# Tuning an antibody against the RAMA domain of ankyrin repeat domain-containing protein 31

Target, the RAMA domain of human ankyrin repeat domain-containing protein 31: KKALNYSTAPKKKCIQIKDLILLGRINPGNNILEFKTQETTHKASILLNGKLKVESGQIYKNPVTWLKDLLGGNSYVTWNYAWSKVTYLGKELLRY

Starting antibody Fv, with heavy (HC) and light (LC) chains each numbered sequentially: VH: QVQLVQSGAEVKKPGASVKVSCKASGYEFDAYANHWVRQAPGQGLEWMGRIYYENGKAKYAPRLQDRVTMTRDTSTSTVYMELSSLRSEDTAVYYCARFTTIHKLYWGQGTTVTVSS VL: DVVMTQSPLSLPVTLGQPASISCKSSQSLLNENGNNQLNWFQQRPGQSPRRLIYWASNRASGVPDRFSGSGSGTDFTLKISRVEAEDVGVYYCMQDLQVSLTFGQGTRLEIK

Predicted complex (target, then binder):
């Protein structure tokens, strides 16, 4: 049993794509995730297991690892950044 | 097509400062990381640091961190590099470079800074 | 810092012949997604650098297919299958896995 401290909240668990699928908030689909840059919209499919697949065929564990590779240049990408910038059906992942 | 346009050449005396600008033209600037790289005459490329455009946070090469400052102005799509306490060995071409994605890396035309007495 | 070591530093080549440049890093450049964060740049005289290769083997847009990259971990190679006059310049490898980017010393390619 973990001791509770009234001044300390439990560490917030970062929700994952698979959790949203399980909750029925989003569904797997082809090229259903979008990340917009000025030059183009980058897309990823959500696989049945909650992983992402991009046009090149590369599989990513989650939106964070996808954007780390996509943005390059020793990029630092947090869960909050990725989930606020990647959209599902036009709405930020963070809103699901 | 993205173009990174840098400010013009500068001639400075030792001990002075220089501030070089790098502006994206042609369309809206949304690069995540903006880097500065310099090249002394006849020498290789030396990374100076980078700034994240969105939040203004910068990291500098340890050798330069006491003399270099990088800033950005989101209203003009411009990043700046300022180097203080100039020495003759700071004579170089200064390049900005930015990533929009791993597939797109752009370089500015370079700014020649000459430090001489 | 990750040390990037290129060889050779000077590479005279006969037109139409292949060229090969080695780059070794002091530590693995493999990222968590299985991509090697190794880039190759070309710098022609008087010009800004131009990226030829990212992720060790992926050609950047507009780069002729006579340029190819290979390697993994700490050992990488840039090859030019048939050197043309326009290929004269200095070639740099660069790692972008770490916060501080580091470049190799450069390899000067010349036509002999």
């Amino acid at each position: 049993k973990k001791a509770l401290n009234y001044s300390t909240a439990p560490k917030k668990k970062c929700i994952q794509i698979k959790d949203l699928i399980l909750l029925g908030r989003i569904n797997p689909g082809n090229n259903i995730l979008e990340f917009k840059t000025q030059e183009t919209t980058h897309k990823a499919s959500i696989l049945l297991n909650g992983k992402l697949k991009v046009e090149s065929g590369q599989i990513y564990k989650n939106p964070v690892t996808w954007l780390k590779d996509l943005l390059g240049g020793n990029s630092y990408v947090t869960w909050n950044y990725a989930w606020s910038k990647v959209t599902y059906l036009g709405k930020e992942l963070l809103r699901y | 097509q993205v173009q990174l346009v840098q400010s013009g050449a500068e001639v400075k005396k030792p001990g002075a400062s220089v501030k070089v600008s790098c502006k994206a033209s042609g369309y809206e600037f949304d690069a995540y990381a903006n880097h500065w790289v310099r090249q002394a005459p006849g020498q290789g490329l030396e990374w100076m640091g980078r700034i994240y455009y969105e939040n203004g946070k910068a990291k500098y090469a340890p050798r330069l961190q006491d003399r270099v400052t990088m800033t950005r102005d989101t209203s003009t799509s411009t990043v700046y590099m300022e180097l203080s306490s100039l020495r003759s060995e700071d004579t170089a071409v200064y390049y900005c470079a930015r990533f929009t994605t791993i597939h797109k890396l752009y370089w500015g035309q370079g700014t020649t800074v000459t430090v001489s007495s | 810092d990750v040390v990037m070591t290129q060889s050779p530093l000077s590479l005279p080549v006969t037109l139409g012949q292949p060229a090969s440049i080695s780059c070794k890093s002091s530590q693995s450049l493999l990222n968590e997604n299985g991509n090697n964060q190794l880039n190759w740049f070309q710098q022609r005289p008087g010009q800004s650098p131009r990226r030829l290769i990212y992720w060790a083997s992926n050609r950047a847009s507009g780069v002729p297919d006579r340029f190819s990259g290979s390697g993994s971990g700490t050992d990488f190679t840039l090859k030019i299958s048939r050197v043309e006059a326009e290929d004269v310049g200095v070639y740099y490898c660069m790692q972008d896995l770490q916060v501080s980017l580091t470049f190799g010393q450069g390899t000067r390619l010349e036509i002999k």

Every structure and effect described here is a computational prediction, not a measurement.

## Mutant 1

Problem: What does HC T100Q, a longer polar side chain in CDR-H3, do to the starting design?

Solution: The ranking hardly moves, so the start remains the working design. Threonine grazes target E39 and L71, and glutamine extends that loose contact to T37 and Q38 without gripping any of them.

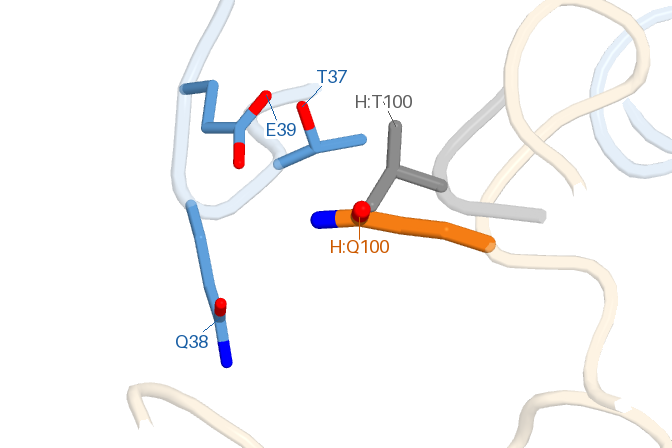
HC T100Q beside target T37, Q38 and E39, with the old side chain gray, the new one orange and the target blue. Throughout, dashed lines are the polar contacts of just the one model drawn; the discussion ignores those that don't recur across predictions.

## Mutant 2

Problem: How does a larger aromatic ring in CDR-H3, HC F99W, fare?

Solution: It ranks better and enters the working design. Phenylalanine rests on target G73, whereas tryptophan covers both G72 and G73. Glycines leave their backbone exposed, which probably suits a broad, flat ring. The backbones of LC D96 and L97 also gain hydrogen bonds to target N74.

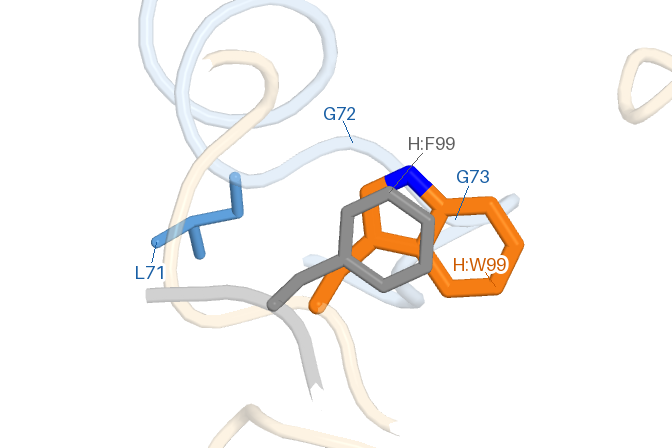
HC F99W with target L71, G72 and G73.

## Mutant 3

Problem: What follows from combining HC F29Q (CDR-H1), LC N33F (CDR-L1) and LC W55K (CDR-L2)?

Solution: The trio is expected to reduce affinity sharply and is dropped. LC F33 still lies against target Y60 and D69, but its ring cannot make asparagine's hydrogen bonds to D69 and the T65 backbone. That loss may outweigh two gains: a salt bridge from LC K55 to target D69, replacing tryptophan packing, and a hydrogen bond from HC Q29 to target Y81.

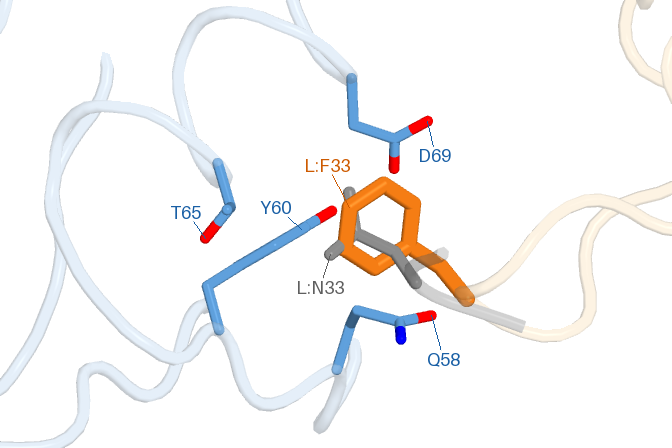
LC N33F with target Q58, Y60, T65 and D69.

## Mutant 4

Problem: Where do HC E28H (CDR-H1), HC T101I (CDR-H3) and LC D96Y (CDR-L3) take the design?

Solution: It ranks far worse, and none is kept. Beforehand, HC T101 sits against target L70 and the LC D96 backbone bonds to target N74. Bulkier residues might crowd these sites, but the new complex is too uncertain to tell.

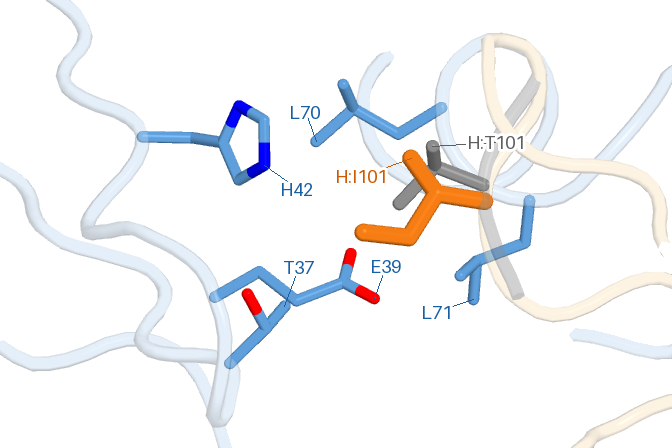
HC T101I with target T37, E39, H42, L70 and L71.

## Mutant 5

Problem: Does adding a hydroxyl to CDR-H1 through HC A33S matter?

Solution: The computed effect is neutral, so alanine stays. Serine hydrogen-bonds to the target G73 backbone, where alanine has no lasting contact. However, HC T101 leaves target L70, perhaps cancelling the gain.

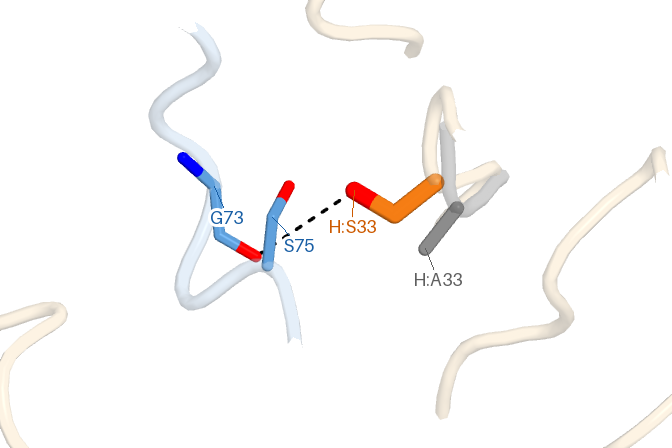
HC A33S with target G73 and S75.

## Mutant 6

Problem: What should we expect from HC D30E (CDR-H1), HC I102A (CDR-H3) and LC N33W (CDR-L1)?

Solution: They are computed to be highly unfavorable and are discarded. No reliable binding arrangement emerges. Alanine removes most of a side chain that lies against target L70 and G72, while tryptophan replaces the amide bonded to target T65 and D69. Either loss could contribute.

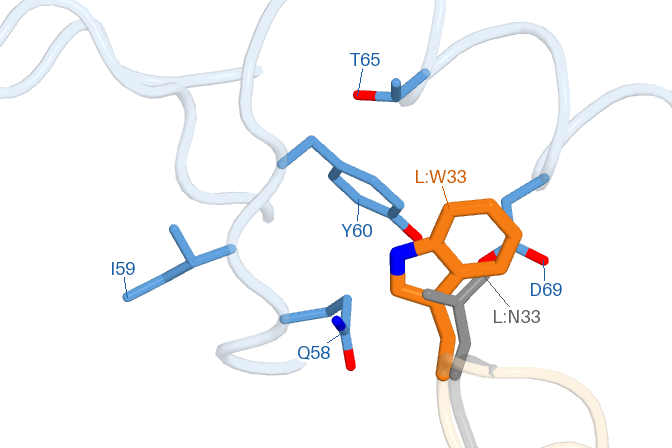
LC N33W with target Q58, Y60, T65 and D69, the old binder overlaid on the new pose.

## Mutant 7

Problem: How do HC G26N and E28K in CDR-H1 work with HC W99E in CDR-H3?

Solution: This mutant ranks far worse and is set aside. HC N26 and K28 only brush target Q38. HC E99 merely skims target L71 and G72, giving up tryptophan's cover of the glycine pair. A carboxylate is probably ill suited to that uncharged patch, though its effect is not isolated.

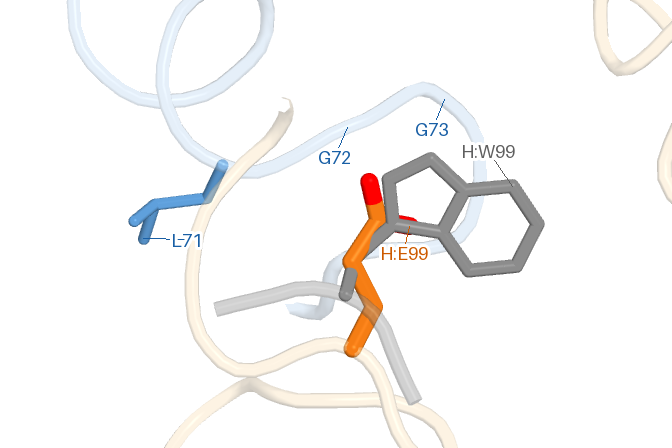
HC W99E with target L71, G72 and G73.

## Mutant 8

Problem: What happens when HC Y52R trades a CDR-H2 ring for a positive charge?

Solution: Predicted affinity is essentially unchanged, and tyrosine remains. Arginine loses the hydrogen bond to the target Y76 backbone but still leans on that residue, suggesting that either side chain can supply the packing.

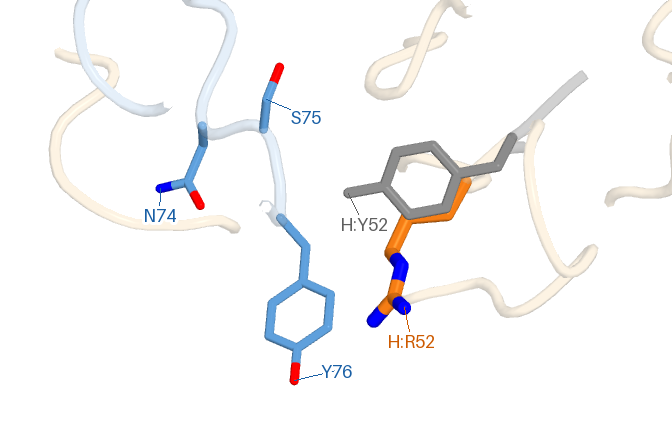
HC Y52R with target N74, S75 and Y76.

## Mutant 9

Problem: How does the design respond to HC E28Q and F29Y in CDR-H1, plus LC N33Y in CDR-L1?

Solution: A large drop in affinity is expected, so the working design stands. The mutant cannot be placed on the target with confidence. Of the residues replaced, only LC N33 is closely engaged, with target Q58, Y60, T65 and D69, making its loss the likeliest cause.

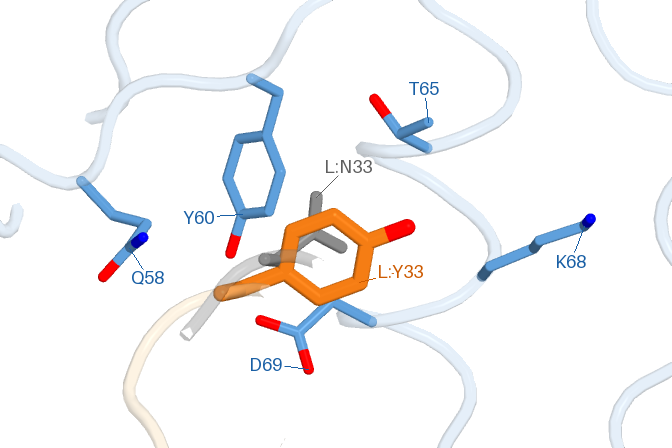
LC N33Y with target Q58, Y60, T65, K68 and D69.

## Mutant 10

Problem: What if HC Y52R comes with its neighbor HC Y53F and with LC Q37R in CDR-L1?

Solution: The mutant ranks about level and is not adopted. Here HC R52 keeps both the packing and the backbone hydrogen bond at target Y76. Neither ring at HC 53 engages the target steadily. LC Q37 grazes target D69, and arginine adds only glancing contact with K68 and N74.

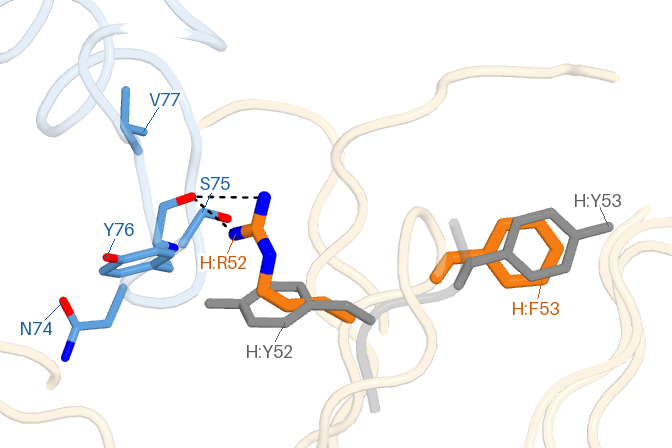
HC Y52R and Y53F with target N74, S75, Y76 and V77.

## Mutant 11

Problem: What comes of HC E28T, K57Y and T100L, in CDR-H1, H2 and H3 respectively?

Solution: Together they are expected to enhance affinity, and all are carried forward. A faint contact with target Q38 becomes a hydrogen bond from the HC T28 backbone. HC L100 settles against target E39, where threonine only brushes L71, perhaps because leucine offers more nonpolar surface. HC 57 has no stable partner before or after. Credit belongs to the set.

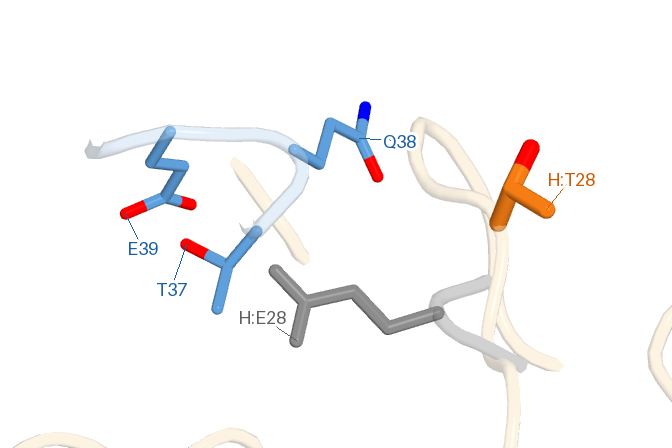
HC E28T with target T37, Q38 and E39.

## Mutant 12

Problem: How do HC D30E (CDR-H1), HC W99S (CDR-H3) and LC Q98S (CDR-L3) compare with the working design?

Solution: They rank worse and are left behind. HC S99 no longer covers target G72 and G73, which fits a preference for a large ring there. The HC E30 backbone gains a hydrogen bond to target Q38, but LC 98 loses its backbone bond to target N74.

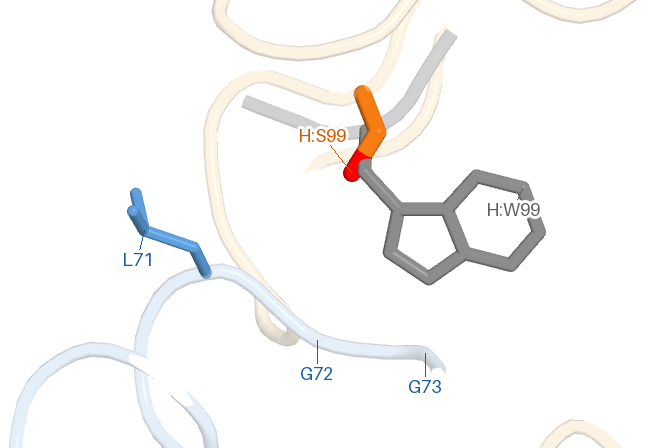
HC W99S with target L71, G72 and G73.

## Mutant 13

Problem: What is the effect of HC A31G (CDR-H1), LC L30V (CDR-L1) and LC Q98H (CDR-L3)?

Solution: The combination is computed to be favorable and becomes the working design. HC G31 comes just within reach of target L71 and Y81, LC 30 stays unengaged, and LC 98 gives up its backbone bond to target N74. HC R50 gains a hydrogen bond to that same asparagine, but the contacts do not clearly explain the improvement.

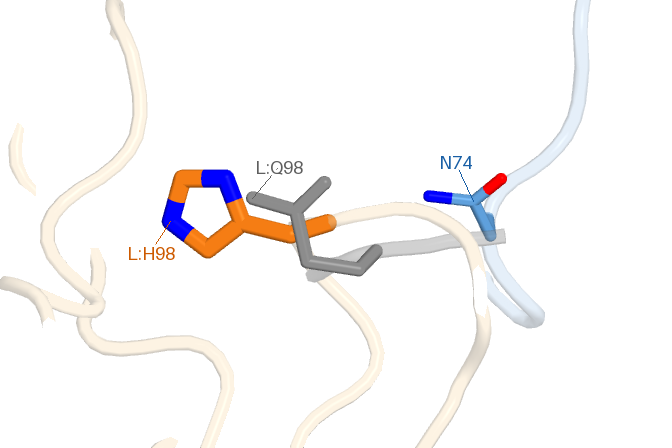
LC Q98H with target N74.

## Mutant 14

Problem: What results from HC F29S and G31F in CDR-H1, together with HC K104Y in CDR-H3?

Solution: The ranking is much the same, so nothing is carried forward. Unlike glycine, HC F31 nestles against target F35, L71, Y81 and K85. Meanwhile HC 29 loses its packing against target Q38, and HC 104 its salt bridge to target E39. Gains and losses may balance.

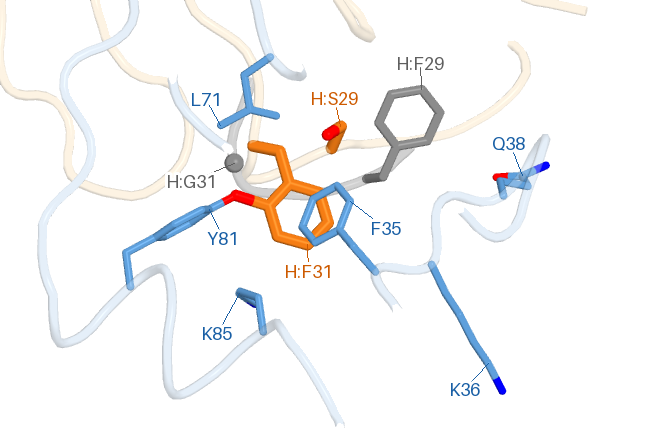
HC G31F and F29S with target F35, K36, Q38, L71, Y81 and K85.

## Mutant 15

Problem: How does CDR-L1 take LC E32F, N33Q and N35T all at once?

Solution: The result is computed to be strongly unfavorable, and the mutant is rejected. Its placement is too uncertain for contacts to be read. Both original asparagines hydrogen-bond to target Q58 and D69. Glutamine and threonine are polar too, so side-chain length and shape may matter, although the added phenylalanine could also be responsible.

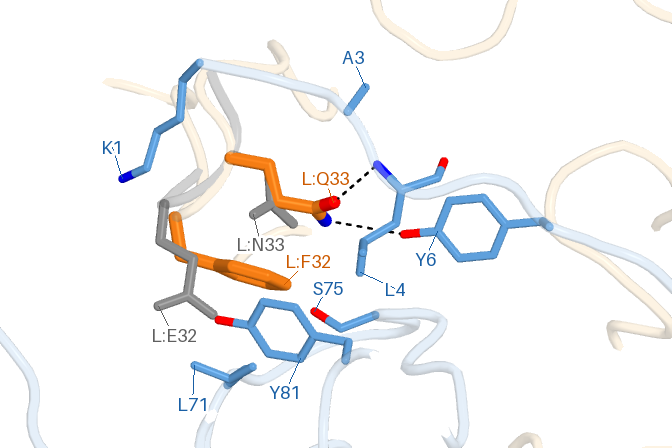
LC N33Q and E32F with target K1, A3, L4, Y6, L71, S75 and Y81, the old binder overlaid on the new pose.

## Mutant 16

Problem: What does a positive charge in CDR-L1, LC N31K, bring?

Solution: It is expected to reduce affinity greatly, so asparagine stays. The hydrogen bond to target D69 becomes a salt bridge, yet HC D30, H35 and R50 lose polar contacts with target K85, G73 and N74, respectively. Accommodating the longer lysine may shift the antibody enough to disturb distant contacts.

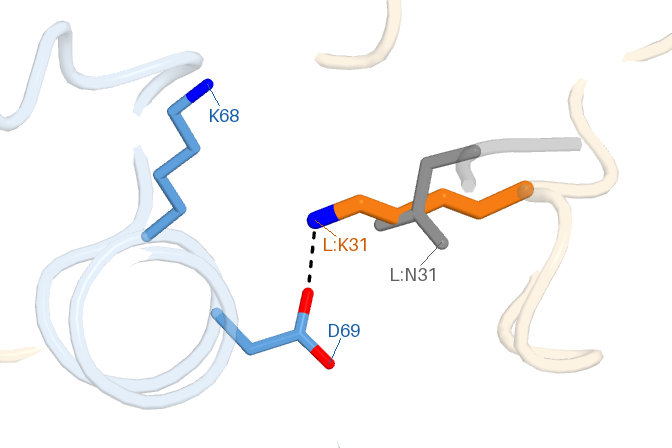
LC N31K with target K68 and D69.

## What the predictions favor

The best design is mutant 13, which ranks far better than the start and has a confidently predicted interface. It carries HC E28T, A31G, K57Y, F99W and T100L, with LC L30V and Q98H.

Final sequence: VH: QVQLVQSGAEVKKPGASVKVSCKASGYTFDGYANHWVRQAPGQGLEWMGRIYYENGYAKYAPRLQDRVTMTRDTSTSTVYMELSSLRSEDTAVYYCARWLTIHKLYWGQGTTVTVSS VL: DVVMTQSPLSLPVTLGQPASISCKSSQSLVNENGNNQLNWFQQRPGQSPRRLIYWASNRASGVPDRFSGSGSGTDFTLKISRVEAEDVGVYYCMQDLHVSLTFGQGTRLEIK

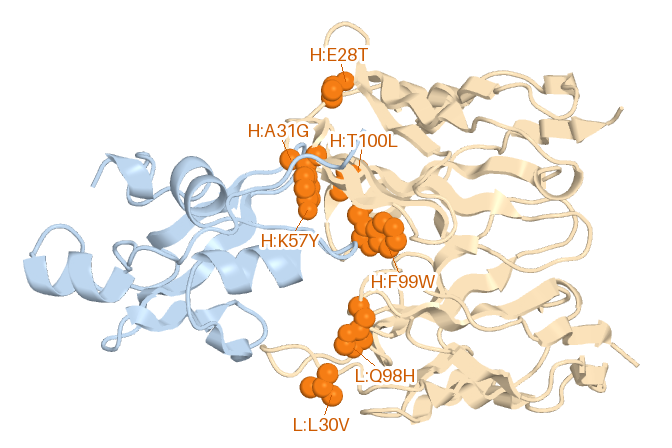
The final complex, with the target pale blue, the binder pale orange and side chains that differ from the start as orange spheres.

The predictions favor a broad aromatic ring at HC 99 over target G72 and G73. Tryptophan there is the only gain traced to a single mutation. Nearby, HC T101 and I102 supply compact, branched side chains against target L70, while HC R50 and LC D96, L97 and L101 surround target N74.

Around target D69, the preference is for short, neutral amides at LC 31, 33 and 35. The evidence is direct for LC N31. Every mutant replacing LC N33 or N35 also ranks far worse, though each carries other mutations.

There is more freedom at HC 52, where tyrosine or arginine can rest against target Y76, and at HC 33, which accepts alanine or serine. The predictions argue against small or acidic residues at HC 99, aromatic rings at LC 33 and lysine at LC 31, where a new salt bridge comes with the loss of contacts elsewhere.